Interviewer: The target is a bacterial SCP orthologue domain-containing protein, possibly a single domain of it: MQGRTALAGWVGGDRERSTVATAVRYSLEELGLVAPGRSVEVRVPPYGAVQVIAGQVHRRGTPPNVVEMSADTWLALVVGELGWDEALSSGSVSASGGRSDLTPYLPLMRSPR

The starting minibinder is: MAFFDEEEFRKDYKRFLKTIRLAIEDLEENPPSSEEDLRERLEDVRWVIKTQLKIFSDFLEDLIEEALEELQ

Here is the predicted structure of the unmutated complex.
Amino acid sequence: MQGRTALAGWVGGDRERSTVATAVRYSLEELGLVAPGRSVEVRVPPYGAVQVIAGQVHRRGTPPNVVEMSADTWLALVVGELGWDEALSSGSVSASGGRSDLTPYLPLMRSPR
Amino acid sequence: MAFFDEEEFRKDYKRFLKTIRLAIEDLEENPPSSEEDLRERLEDVRWVIKTQLKIFSDFLEDLIEEALEELQ
Repeated sequence: MQGRTALAGWVGGDRERSTVATAVRYSLEELGLVAPGRSVEVRVPPYGAVQVIAGQVHRRGTPPNVVEMSADTWLALVVGELGWDEALSSGSVSASGGRSDLTPYLPLMRSPR
Repeated sequence: MAFFDEEEFRKDYKRFLKTIRLAIEDLEENPPSSEEDLRERLEDVRWVIKTQLKIFSDFLEDLIEEALEELQ
């Protein structure tokens, strides 16, 4: 299944596992391409994680800034159905380190084509 | 000991292991519905393992390099 097709299906209401998994992987890979770096780790278990955004990385064994969220939350952010500040304030995103603002890169894809 | 934050290291190590474990357990606990589904899910598991190993390996290499530099 193609990533754009899966994301379009999700926007249209498809919640089949294969659609969700493909959409998450595709969008995480796209985030890595548009925001290369290792300062922020974006996690969407069980489907995957990527390191993104240039900046300071490890110091004395501390990981980069980590954000974690469900697939539904991540995909809603990707297509612009949910704002980053709203996701943080509602507790839909768990952020470690407090310096992992993805706003400059979201929404990642408003048009699912 | 003074070379790294043990609590943060342990959190990162546990996140790495948990991500891989959950991906494998999900396949076992929710049997694939078809050969095509199985193929897709195996490719998904492969991607998760590959990306997580790279992330953790890069983390460890950075930590080791930092420690070695401080020993000079």

Designer: Every structure here, and every gain, loss or tie, is computed rather than measured.

Interviewer: The first step is W47Y on the binder. Is that a gain, a loss or neutral for binding?

Designer: Neutral, as predicted. W47, in the binder's second helix, rests against target R25 and hydrogen-bonds to target E29. Tyrosine keeps the R25 contact but drops the bond, while binder Q52 gains a bond to target R43. Either aromatic ring may be enough here. The starting design remains the template, the best so far and the base for each edit.

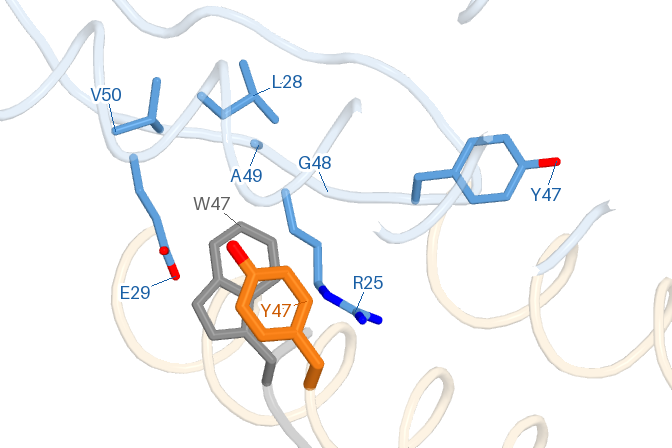
W47Y near target R25 and E29, with the old side chain gray, the new one orange and target residues blue. Here and below, any dashes link polar atoms that lie close in one sampled model; only those that persist from model to model count as bonds in the text.

Interviewer: Is the D58W variant predicted to be the better binder?

Designer: No, predicted worse. D58, in the second helix, only grazes target R38, yet with tryptophan the binder cannot be placed reliably. A small acid probably suits that arginine's surroundings better than a bulky ring. D58 stays.

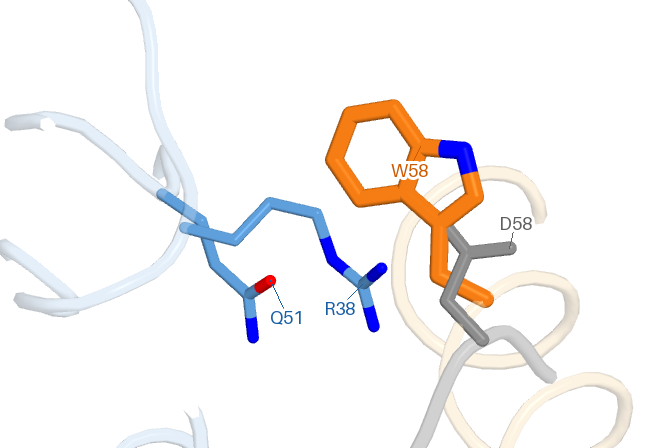
D58W near target R38 and Q51.

Interviewer: Any binding benefit from E66R?

Designer: None. It's a predicted liability. E66, late in the second helix, hydrogen-bonds to the backbone of target R60. Arginine leaves the binding arrangement uncertain, plausibly because it brings positive charge toward target R59 and R60. The template keeps E66.

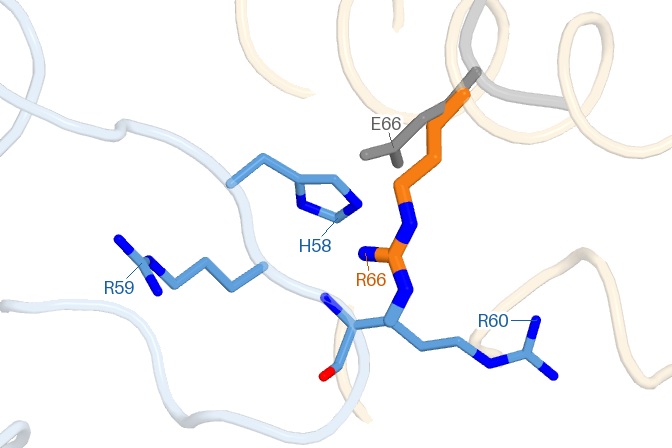
E66R beside target H58, R59 and R60.

Interviewer: By your best estimate, does E40A strengthen, weaken or preserve binding?

Designer: Preserves it, by this estimate. E40, in the second helix, just brushes target S18, and alanine makes no consistent contact, so there seems little to lose. The template is unchanged.

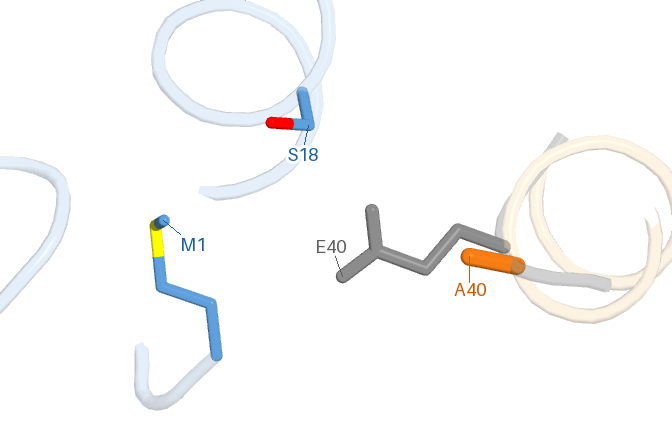
E40A near target M1 and S18.

Interviewer: How would you label F3G: gain, loss or neutral?

Designer: A predicted gain. In the binder's opening loop, both residues only skim target R60. The differences lie nearby: binder D5 gains a hydrogen bond to target H58, and binder E8 settles against target H58 and P64, though binder A2 loses its backbone bond to R60. Glycine's flexibility may let its neighbours fit better. F3G enters the template.

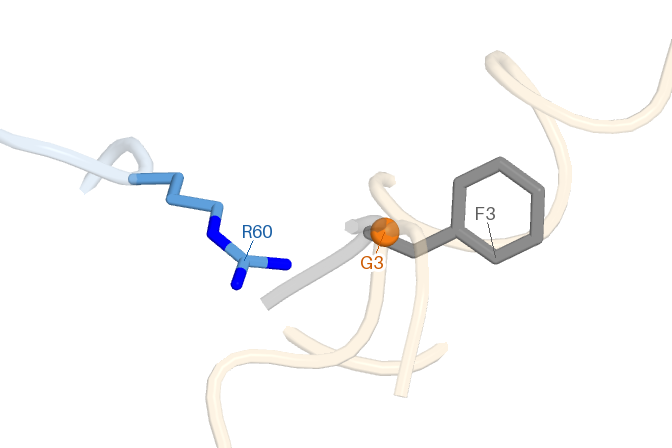
F3G beside target R60.

Interviewer: Is A23S predicted to bind better than that template?

Designer: No, predicted comparable. Alanine and serine at this first-helix position both lie at the fringe of target P46, and the added hydroxyl finds no bonding partner on the target. A23 stays.

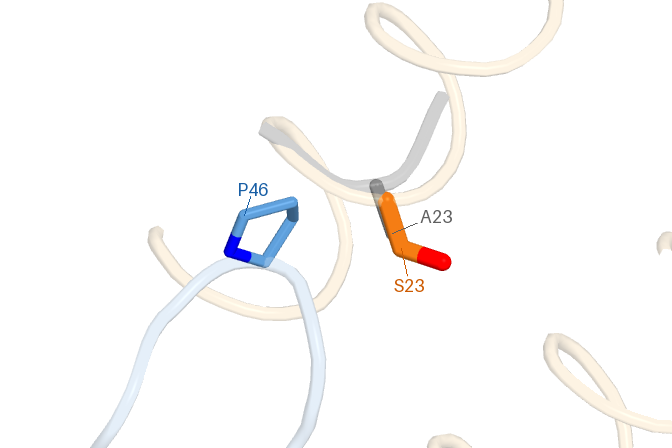
A23S near target P46.

Interviewer: Does Q52M bring any binding benefit?

Designer: None. It's predicted to be a large liability. Q52, in the second helix, hydrogen-bonds to target R43 in this template. Methionine is similar in length but lacks the amide, and no dependable placement emerges. That suggests the polar tip matters, so Q52 stays.

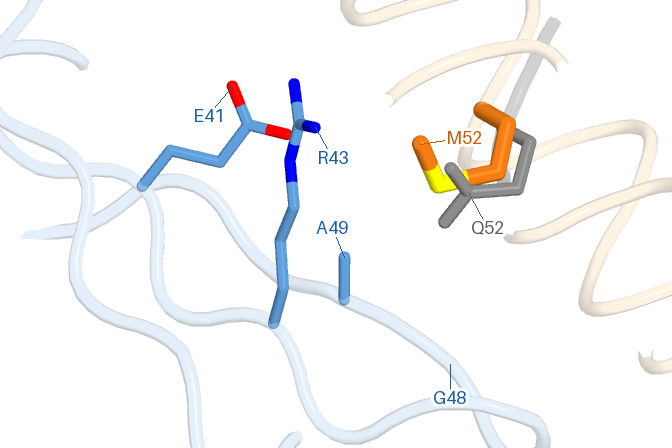
Q52M among target E41, R43, G48 and A49.

Interviewer: Would you expect D26L to strengthen, weaken or preserve binding?

Designer: Weaken it, by this estimate. D26, in the first helix, forms a salt bridge with target R17 and leans on target P46. Leucine meets target S18 instead, and binder R15 loses its backbone bond to target R43 and its contact with target V66. The charge pair may help align the helix. The template keeps D26.

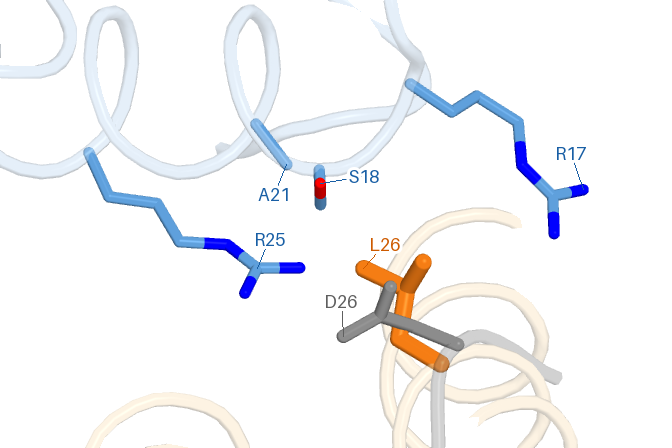
D26L near target R17, S18, A21 and R25, with the old binder overlaid on the new pose.

Interviewer: Gain, loss or neutral for F59L?

Designer: A predicted loss. The ring of F59, in the second helix, lies against target H58, whereas leucine scarcely reaches that histidine or target R38. Binder D5 also loses its bond to H58. A broad, flat side chain seems to fit here better than a smaller branched one. F59 stays.

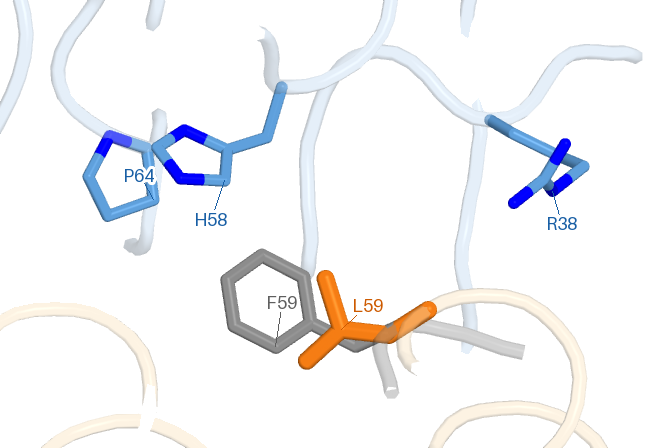
F59L near target R38, H58 and P64.

Interviewer: Is the D44N variant predicted to be the better binder?

Designer: Yes, predicted better. D44, in the second helix, forms salt bridges with target R17 and R25. Asparagine gives those up, but sits against target A21 and hydrogen-bonds to target T22 and R25. Binder D37, E40 and R41 also gain contacts with target S18. An amide can both donate and accept hydrogen bonds, which may seat the binder better along this target helix than the charge does. D44N is carried forward.

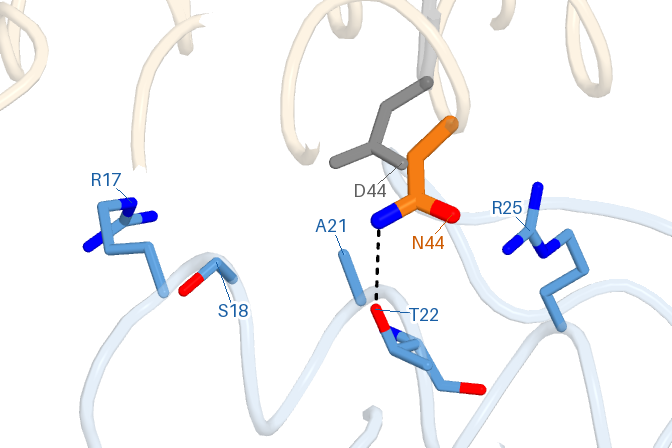
D44N beside target R17, A21, T22 and R25.

Interviewer: Any binding benefit from E40R?

Designer: No predicted benefit, no harm. Binder E40 now touches target M1 and S18, bonding to the backbone of that methionine. Arginine touches the same residues and bonds to S18 instead. With alanine also neutral earlier, charge seems unimportant here. E40 stays.

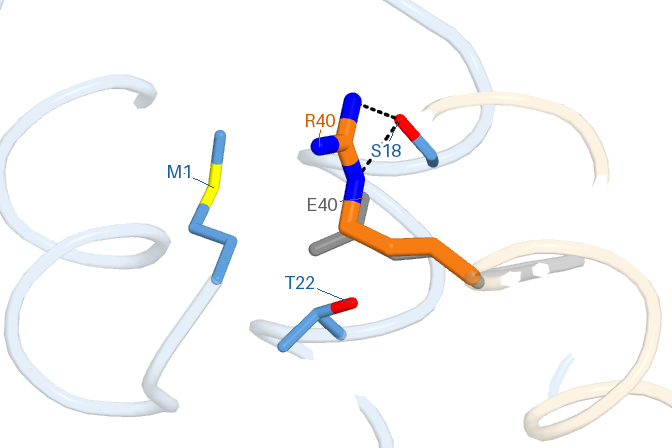
E40R near target M1, S18 and T22.

Interviewer: What is your estimate for R41N: stronger, weaker or preserved binding?

Designer: Preserved, by this estimate. R41, in the second helix, contacts target R17 and S18, putting positive charges close together. Asparagine replaces that with a hydrogen bond to R17, but neither it nor binder E40 still rests against S18. The effects may cancel, and the template keeps R41.

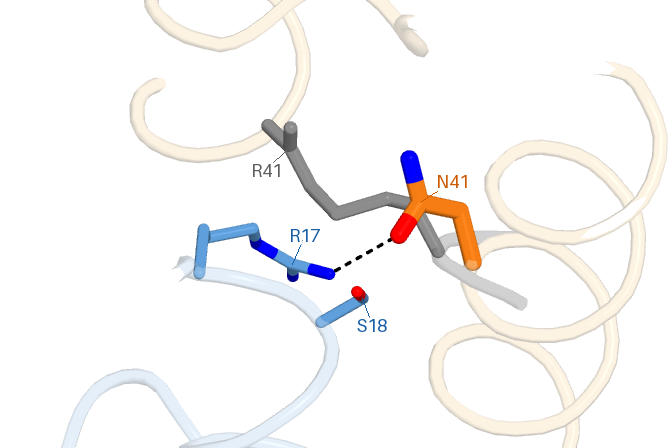
R41N beside target R17 and S18.

Interviewer: Label Q52H as a gain, a loss or neutral.

Designer: A large predicted loss. In this template Q52 only brushes target R43 and A49. Histidine presses against target G48 and A49, while binder T19 loses its bond to R43 and binder E8 its contact with target H58. Since methionine also fares badly, the site may need glutamine's particular combination of shape and polarity, even when its direct contact is faint. Q52 stays.

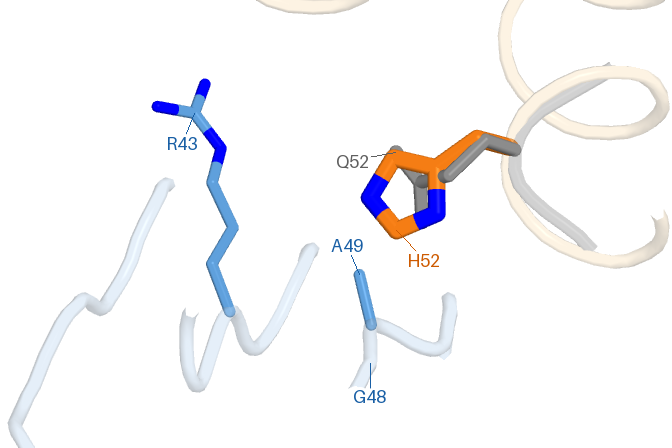
Q52H near target R43, G48 and A49.

Interviewer: Is T19E predicted to make a better binder?

Designer: Yes, predicted better. T19, in the first helix, hydrogen-bonds to target R43, whereas glutamate merely grazes target P45. Binder R15 loses its backbone bond to R43 too. A close approach between like charges, binder D12 and target E41, disappears, but it also does with Q52H, so the contacts don't really explain the gain. T19E joins the template.

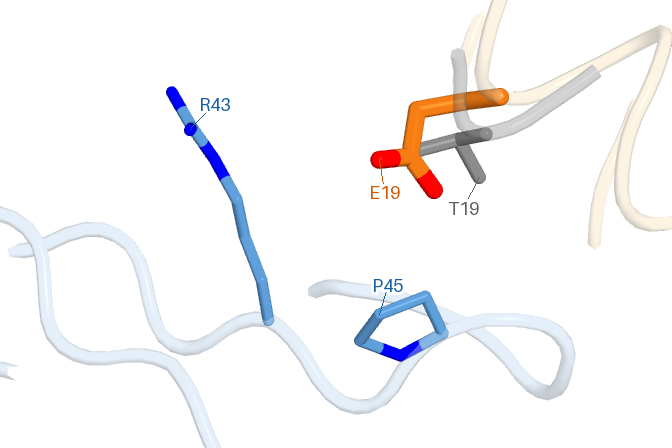
T19E near target R43 and P45.

Interviewer: At that same position, any binding benefit from E19M?

Designer: Yes, a predicted benefit. Where glutamate hardly engages, methionine lies across target R43, P45, P46 and G48. Its flexible, nonpolar chain probably suits the proline rings and the arginine's hydrocarbon stem. Binder F4 gains a backbone bond to target R60 and binder D5 bonds to target H58, although binder N44 loses its bond to target R25 and binder E70 its salt bridge with R60. The template takes M19.

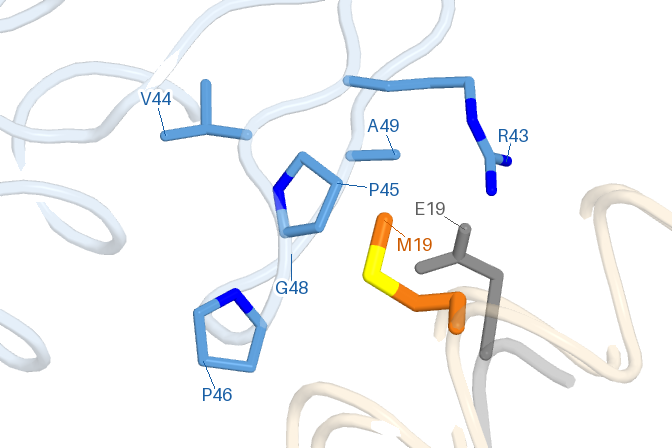
E19M among target R43, P45, P46 and G48.

Interviewer: Would T51V strengthen, weaken or preserve binding?

Designer: Preserve it, by this estimate. Threonine and valine have similar shapes, and at this second-helix position each only skims target A49. The hydroxyl appears dispensable, but removing it offers no advantage, so T51 stays.

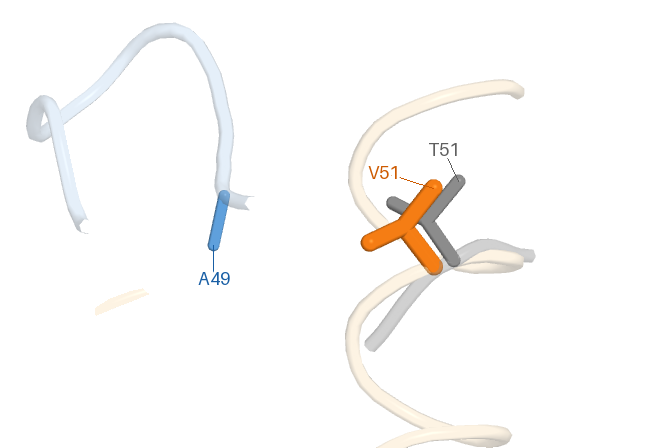
T51V near target A49.

Interviewer: Is E43I a gain, a loss or neutral?

Designer: A predicted loss. Either residue at this second-helix position makes only glancing contact with target R25. Elsewhere, binder F4 and D5 lose their bonds to target R60 and H58, while other contacts form, including a salt bridge from binder R15 to target E41. That mixed picture gives no clear cause. The template keeps E43.

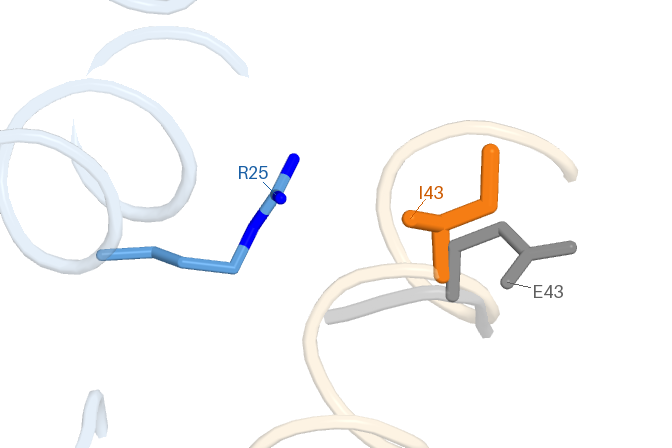
E43I near target R25.

Interviewer: Is the D37E variant predicted to bind better?

Designer: No, predicted comparable. D37, early in the second helix, hydrogen-bonds to target S18, and the longer glutamate only brushes it. That bond seems to contribute little by itself. D37 stays.

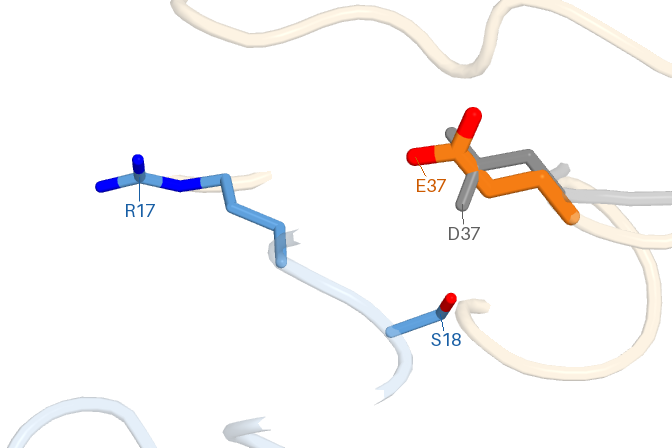
D37E near target R17 and S18.

Interviewer: Any binding benefit from M1V on the binder?

Designer: No benefit and no harm is predicted. At the tip of the opening loop, methionine scarcely meets target R60 and valine has no lasting contact. The template is unchanged.

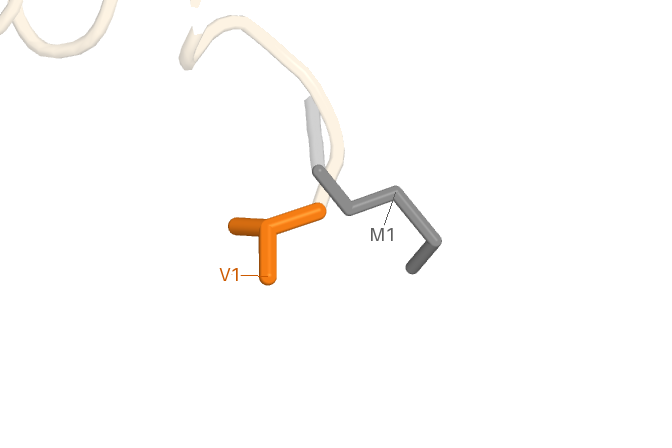
M1V on the binder, with no target residue close enough to be drawn.

Interviewer: Which design comes out best overall?

Designer: The one carrying F3G+T19M+D44N, with position 19 reached by way of glutamate. It is predicted to be far better than the start, and its interface is modelled with confidence.

Its sequence is: MAGFDEEEFRKDYKRFLKMIRLAIEDLEENPPSSEEDLRERLENVRWVIKTQLKIFSDFLEDLIEEALEELQ

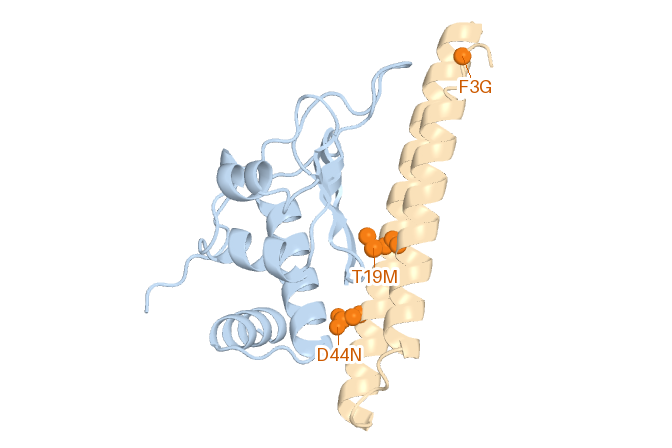
The whole final complex, with the target pale blue, the binder pale orange and the side chains changed by F3G+T19M+D44N as orange spheres.

Interviewer: So what does this target want from a binder?

Designer: On the binder's first helix, the predictions favor methionine at 19, covering the target patch around P45 and P46, and an acid at 26, paired with target R17. On the second helix, they favor a neutral amide at 44 against target A21 and T22, and glutamine at 52 near target R43. At 47, tryptophan and tyrosine both serve against target R25.

Around the target loop from H58 to R60, they favor an aromatic ring at binder position 59, an acid at 66, and glycine at 3, which may help the opening loop settle. Binder D58 and D62 form salt bridges with target R38 in the final model. Binder positions 1, 23, 37, 40, 41 and 51 tolerate the edits tried.

The predictions argue against swapping the binder's acids at 26, 43 or 58 for hydrophobic residues, reversing the charge at 66, shrinking F59 to leucine, or replacing Q52 with methionine or histidine. Acids often suit this arginine-rich surface, but at 19 and 44 the predictions favor an uncharged side chain that fits the local patch.